Side-chain swaps in a nanobody against a Rap1a immunity protein domain

The target is a Rap1a immunity protein domain-containing protein from Rhodobacterales.

Target sequence: MKLLAVLLCMTSAPLAAQTASGNEIAAACDHLDEADIRGGYCIGYIIGAWEGIKIGAFEALVVSGAKGTAEELDGMVNSILGICAPVSVERGQIVDIVIGYFEQNPAIRHLPARSLIREAMVESFPCK

Starting nanobody, numbered sequentially rather than by an antibody scheme: EVQLVESGGGLVQPGGSLRLSCAASGVTFGIYRMGWFRQAPGKGREFVATHRSGATSERTNYADSVKGRFTISRDNAGNSVYLQMNSLRAEDTAVYYCLFSGRDYDDPGGLYEYWGQGTQVTVSS

Modelled complex:
């Protein structure tokens, strides 16, 4: 097989993994006070990404045979992610934490937004 | 329910200072703009100052007539906004209203606005 054919196969895989950057989501979050869709996109993305991160870890636990109540499994998910948030934390707090993290960390906003959302939550609710 | 309560108005001599406060209670949504407007007798409501939240920068804007004399600020919790008014003039006499704008986390596509009841500022010798 020619080396060029191998390189073409390798380059086609990255197109399936495209995701929003922290810069893209932070730019949308600058429109929260405006009557346009970008403010809604900001809040919706942050909540959806956080819930998606938790659902992914939850499903991995269930497939591996973990048992418990919904609260017990949620606590296990948070511990695996490195996040020990009280059960009383509200979605509005999560949005505020993430927006503040974008503001305070301009040097890393080029990274995937979902990774920055996880890091913001780890920073705010560290285990131990 | 959402309530906005202004305070700090009163009678002051020209050249004097006042500090207005506006506190929100009953808020179950994110507040992303806070502002001050004023209405002099027989006139329409006019813009004074805004503070806007953002992920890349905070922004403040002032009406030209108050630049350099008035300063808008908010507390760290974001539920109160202040207007420091210095070098007051007779033309600053008005009822001052605060405005909060925000989004419901359960329906974030909509923008909501709430107005306070107003506080009287009178600049007179």
């Amino acid at each position: 097989m020619k080396l060029l054919a191998v390189l073409l196969c390798m380059t086609s895989a990255p197109l399936a993994a495209q995701t929003a950057s922290g810069n893209e989501i932070a730019a949308a979050c600058d429109h929260l006070d405006e009557a346009d869709i970008r403010g809604g996109y900001c809040i919706g993305y942050i909540i959806g990404a956080w819930e998606g991160i938790k659902i992914g870890a939850f499903e991995a636990l269930v497939v591996s045979g973990a048992k418990g109540t919904a609260e017990e499994l949620d606590g296990m998910v948070n511990s695996i992610l490195g996040i020990c948030a009280p059960v009383s934390v509200e979605r509005g707090q999560i949005v505020d934490i993430v927006i503040g993290y974008f503001e305070q960390n301009p040097a890393i906003r080029h990274l995937p937004a979902r990774s920055l959302i996880r890091e913001a939550m780890v920073e705010s609710f560290p285990c131990k | 329910e959402v309530q906005l309560v202004e305070s700090g108005g009163g009678l002051v001599q020209p050249g004097g200072s006042l500090r207005l406060s506006c506190a929100a209670s009953g808020v179950t949504f994110g507040i992303y703009r806070m502002g001050w407007f004023r209405q002099a007798p027989g006139k329409g409501r006019e813009f004074v100052a805004t503070h806007r939240s953002g992920a890349t920068s905070e922004r403040t804007n002032y009406a030209d007539s108050v630049k350099g004399r008035f300063t808008i600020s908010r507390d760290n919790a974001g539920n109160s906004v202040y207007l420091q008014m210095n070098s007051l003039r007779a033309e600053d006499t008005a009822v001052y209203y605060c405005l909060f704008s925000g989004r419901d986390y359960d329906d974030p596509g909509g923008l909501y606005e709430y107005w306070g009841q107003g506080t009287q500022v009178t600049v007179s010798s």

Every structure and binding effect here is computed, not measured.

The first variant is G54L+Y105D+L111F. In the starting design, our first parent, CDR2 residue G54 grazes target C29, D30 and E103. In CDR3, Y105 rests on target G92 and V95 and hydrogen-bonds to D96, while L111 lies against target D33, E34 and A35. The predicted bond with the target is weaker than the parent's. No reliable pose emerges and no single swap can be blamed, so the parent stays.

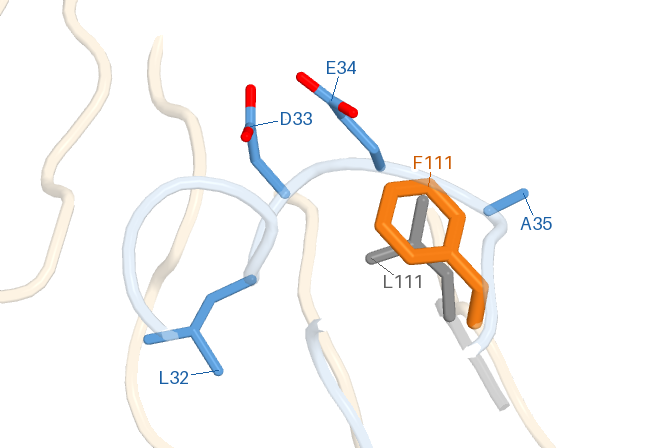
L111F laid onto the parent's pose by target L32 to A35, with the old side chain gray, the new one orange and target residues blue. Throughout, dashed lines are the polar contacts of just the one model drawn; only those that persist from model to model count as bonds in the text.

Y32H+R103H+Y105T changes Y105 again, along with Y32, which touches target L32 and D33, and R103, which contacts target L32, G39 and I43 and hydrogen-bonds to the backbone of H31, L32, E34 and D36. The computed verdict is detrimental, and the pose is uncertain. Histidine probably cannot match arginine's reach to that backbone, though the other swaps may contribute.

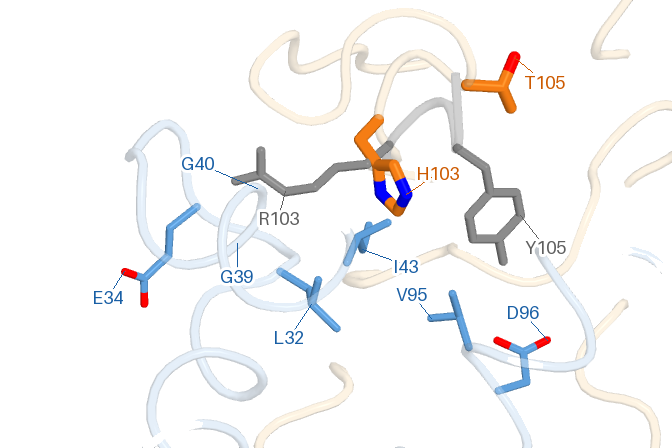
R103H and Y105T laid onto the parent's pose, near target L32, E34, I43, V95 and D96.

G54L+G109F+L111F combines the earlier swaps at 54 and 111 with one at G109, which only brushes target G40. Interaction with the target is expected to be favoured, and this becomes the parent. L54 now meets target D30 and L32, F109 covers target G40, I43 and G44, and F111 keeps leucine's partners. CDR2 also rearranges: R52 gains a salt bridge to target D30, and A55 moves from target A26 to I99. Helical glycines leave a flat surface that plausibly suits an aromatic ring, but the credit belongs to the swaps as a set.

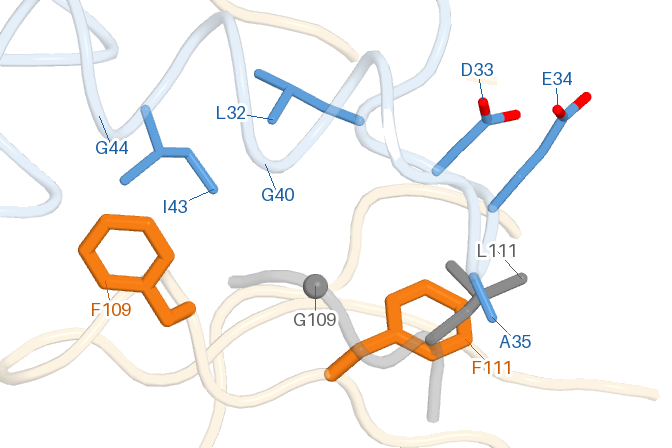
L111F and G109F with target L32 to A35, G40, I43 and G44.

F111V shrinks the residue lying along target D33, E34 and A35. The predicted call is that it greatly reduces binding. No dependable pose is found; short, branched valine probably cannot span this loop as leucine and phenylalanine do.

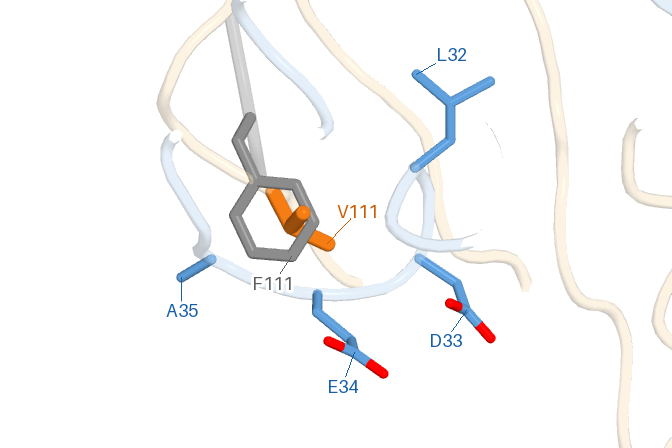
F111V beside target L32, D33, E34 and A35.

D106S replaces an aspartate that, in this parent, only skims target E90 and R91. The variant is modelled to associate more readily, and the swap is carried forward. The backbone at S106 hydrogen-bonds to target E90. The starting salt bridge to target R91 is already gone, so shedding a negative charge near a glutamate likely costs little and eases repulsion.

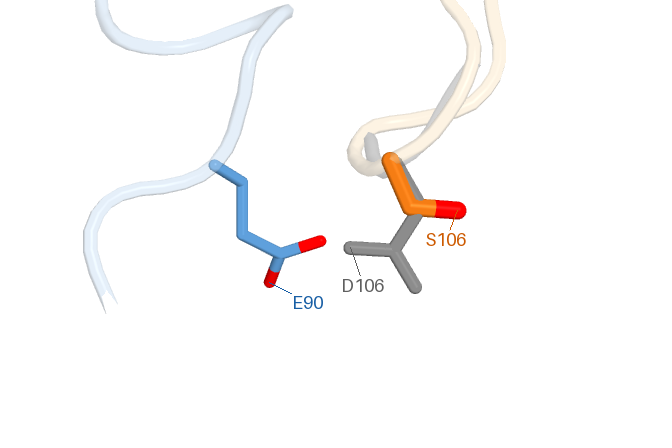
D106S next to target E90.

F109Y adds a hydroxyl to the ring seated on target G40, I43 and G44. This binder is predicted to hold the target far more loosely, and it cannot be placed with confidence. A snug, nonpolar site may offer the hydroxyl neither room nor a partner.

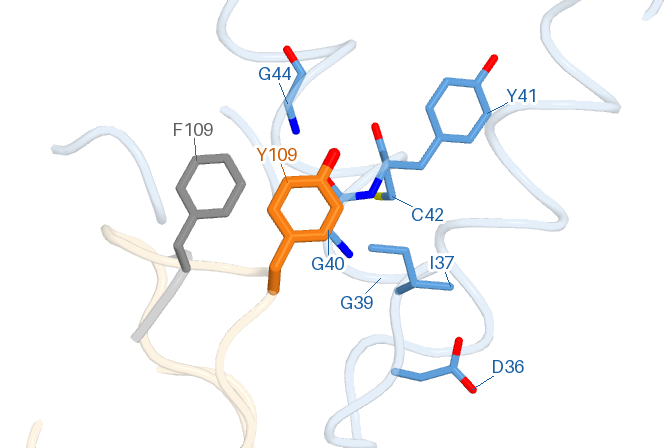
F109Y laid onto the parent's pose, among target residues including D36, G40, Y41 and G44.

A55H+S57H+F111I alters A55, which touches target I99, S57, which hydrogen-bonds to target E103, and F111 on the target's D33 to A35 loop. The modelled bond is far weaker than the parent's, with no trustworthy pose. The histidines may crowd CDR2, and isoleucine branches near the backbone as valine does, but these effects cannot be separated.

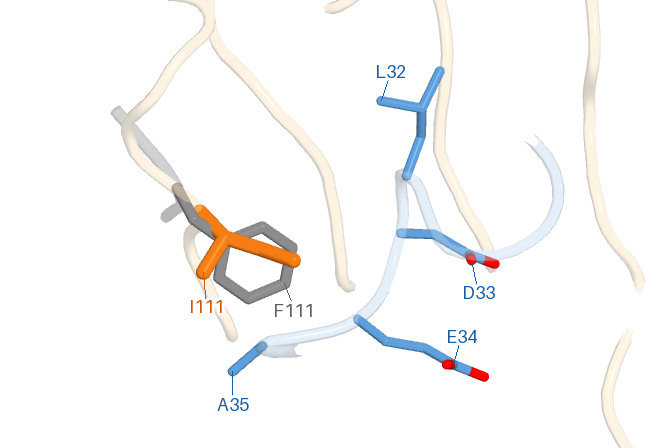
F111I beside target L32, D33, E34 and A35.

Y112F removes the hydroxyl from a CDR3 residue with no lasting target contact. The computed verdict is strongly detrimental, and the pose is unresolved. Interface contacts do not explain this; perhaps the hydroxyl helps hold the nanobody's own loop in shape.

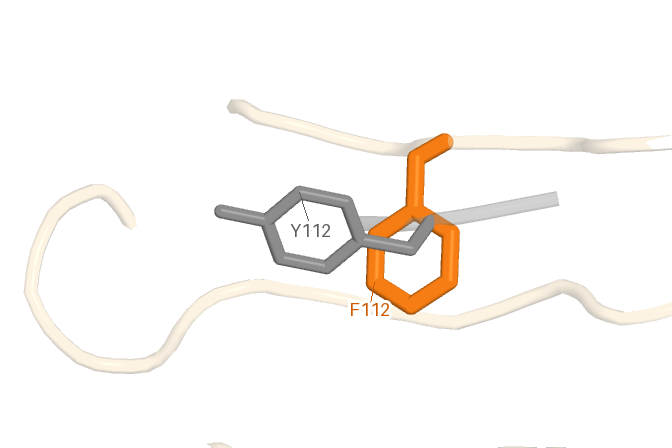
Y112F, with no target residue near enough to draw.

P108G takes away a proline nestled against target I43, I47, R91 and G92. Interaction is expected to be heavily disfavoured. Glycine makes no persistent contact, and although some bonds form elsewhere, the hydrogen bonds from binder Y32 to target D96 and binder Y105 to target G92 disappear. Proline likely supplies both nonpolar surface and loop stiffness, and glycine offers neither.

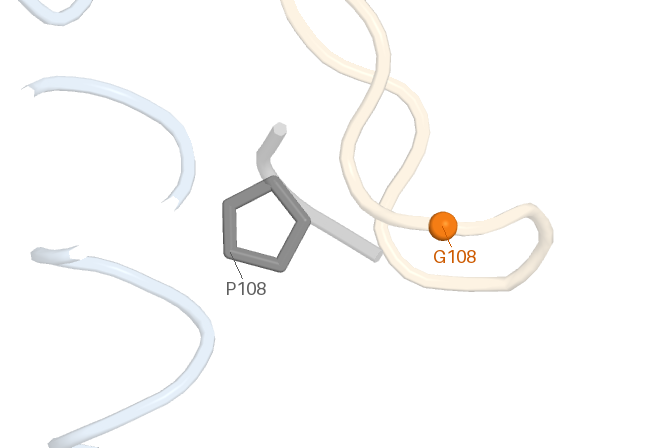
P108G with the old binder laid onto the new pose and no target residue near enough to draw.

R59D+P108Y+F111N changes that proline, the phenylalanine on the target's D33 to A35 loop, and CDR2 residue R59, which forms a salt bridge with target D30. The predicted call is a large reduction in binding. No credible pose results, and each swap is suspect: aspartate would face a like charge, tyrosine may be too bulky, and asparagine gives up nonpolar surface.

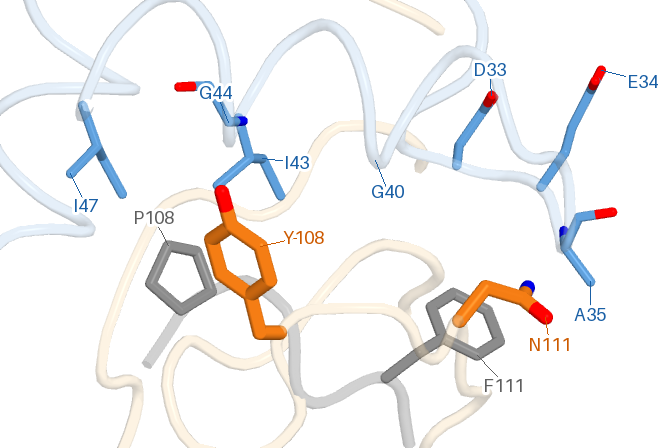
P108Y and F111N with target D33 to A35, G40, I43, G44 and I47.

R59K changes the partner of target D30 while keeping its positive charge. The variant is modelled to associate far less readily. Lysine finds no stable contact, and binder R52 also loses its bridge to target D30. Charge alone seems insufficient; arginine's longer reach and flat, forked tip probably matter.

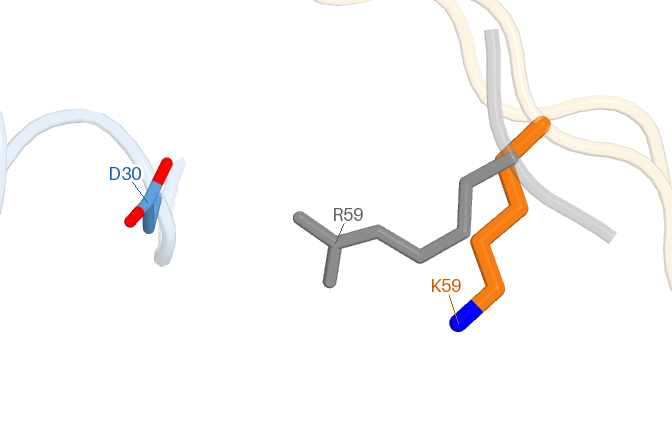
R59K near target D30.

L54S+P108L replaces L54, which in this parent leans on target L32, and the proline against target I43, I47, R91 and G92. This binder is predicted to hold the target more loosely. The pose shifts: S54 hydrogen-bonds to target D30, L108 retains only target I43, and binder R52 loses its bridge to target D30. Leucine may be an incomplete substitute for proline, though either swap could drive the shift.

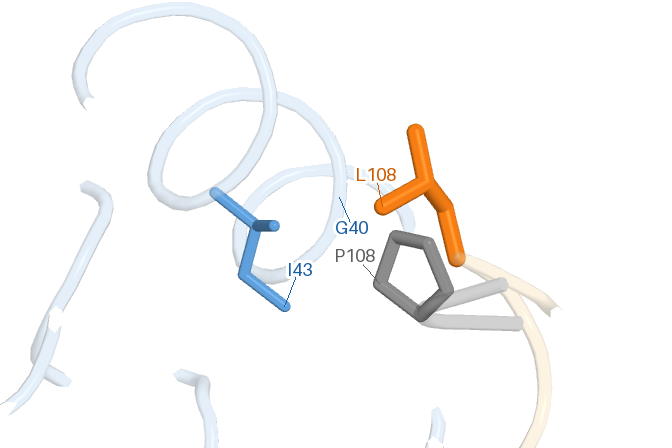
P108L by target G40 and I43, with the old binder laid onto the new pose.

Y105D+G110L changes Y105, now held by a backbone-to-backbone hydrogen bond with target G92, and G110, which has no regular target contact. The predicted bond with the target is stronger than the parent's, and both swaps are kept. D105 preserves the backbone link despite sitting near the like charge of target E90, and binder S106 gains a further hydrogen bond to that glutamate. L110 makes no lasting contact. A change in loop shape may explain the gain, but neither swap is tested alone.

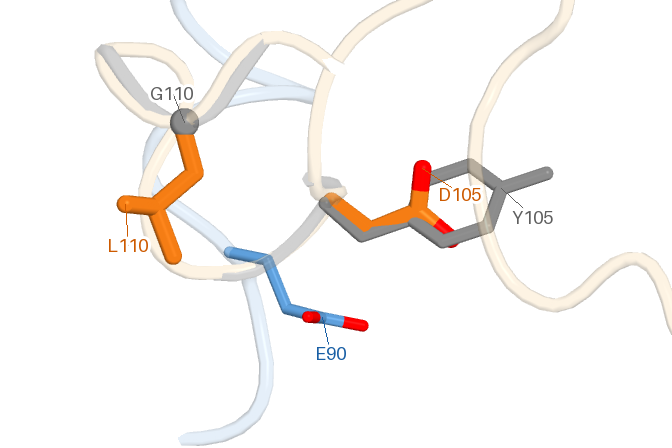
Y105D and G110L with target E90.

R52F replaces an arginine that forms a salt bridge with target D30, hydrogen-bonds to its backbone and rests on target D33. The computed verdict is strongly detrimental, with no convincing pose. Phenylalanine has neither charge nor side-chain hydrogen-bond donors, so it likely leaves this acidic patch unsatisfied.

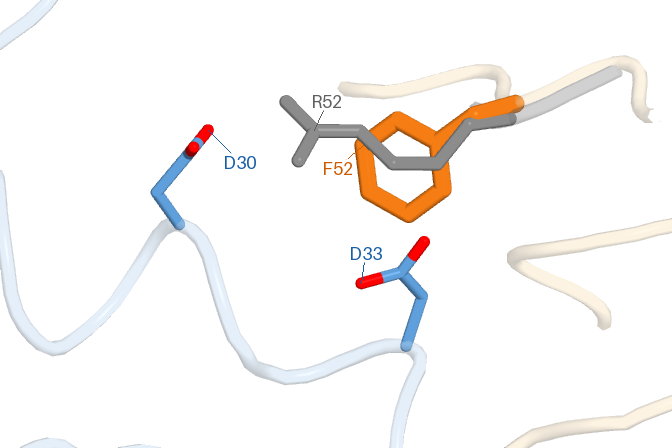
R52F laid onto the parent's pose beside target D30 and D33.

D105H replaces the aspartate that sits near target E90 and shares a backbone hydrogen bond with target G92. Interaction is expected to be favoured, and the swap is kept. Histidine maintains the backbone bond without the negative charge, so relief of repulsion is the likely reason.

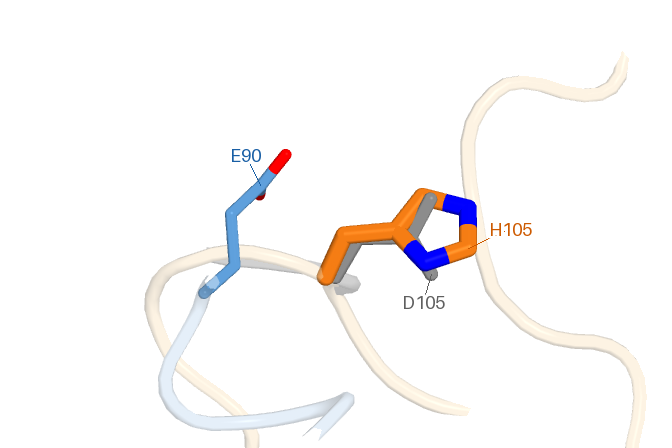
D105H next to target E90.

That variant is the best overall, carrying G54L+Y105H+D106S+G109F+G110L+L111F. It is predicted to bind far better than the start, with moderate confidence in the modelled interface.

Final sequence: EVQLVESGGGLVQPGGSLRLSCAASGVTFGIYRMGWFRQAPGKGREFVATHRSLATSERTNYADSVKGRFTISRDNAGNSVYLQMNSLRAEDTAVYYCLFSGRDHSDPFLFYEYWGQGTQVTVSS

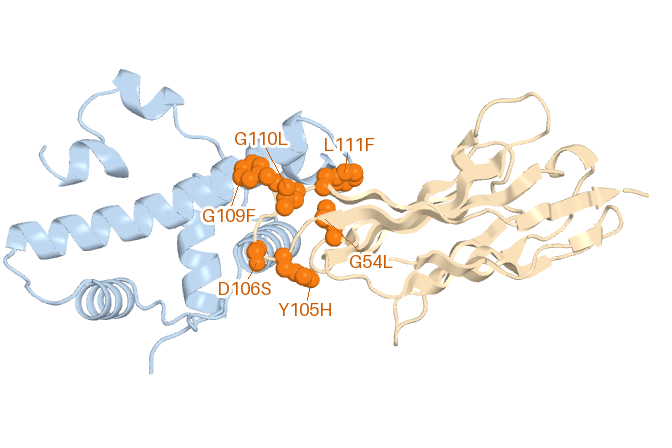
The whole final complex, with the target pale blue, the binder pale orange and side chains that differ from the start as orange spheres.

The predictions favour a binder that meets the acidic stretch around target D30 and D33 with arginines at 52 and 59; phenylalanine at 52 and even lysine at 59 fare much worse. The best model also has binder R103 bonded to the target loop's backbone, Y32 to target D96, and T56 and S57 to target E103, though none of these is tested alone.

In CDR3, they favour close nonpolar packing: proline at 108 against target I43 and I47, phenylalanine at 109 over target G40, I43 and G44, and a large hydrophobic residue such as phenylalanine at 111 along target D33 to A35. Near target E90, histidine at 105 and serine at 106 are preferred to aspartate. The predictions argue against glycine at 108, a hydroxyl on the ring at 109, a short branched side chain at 111, and removing the hydroxyl of binder Y112, even though it has no steady contact with the target.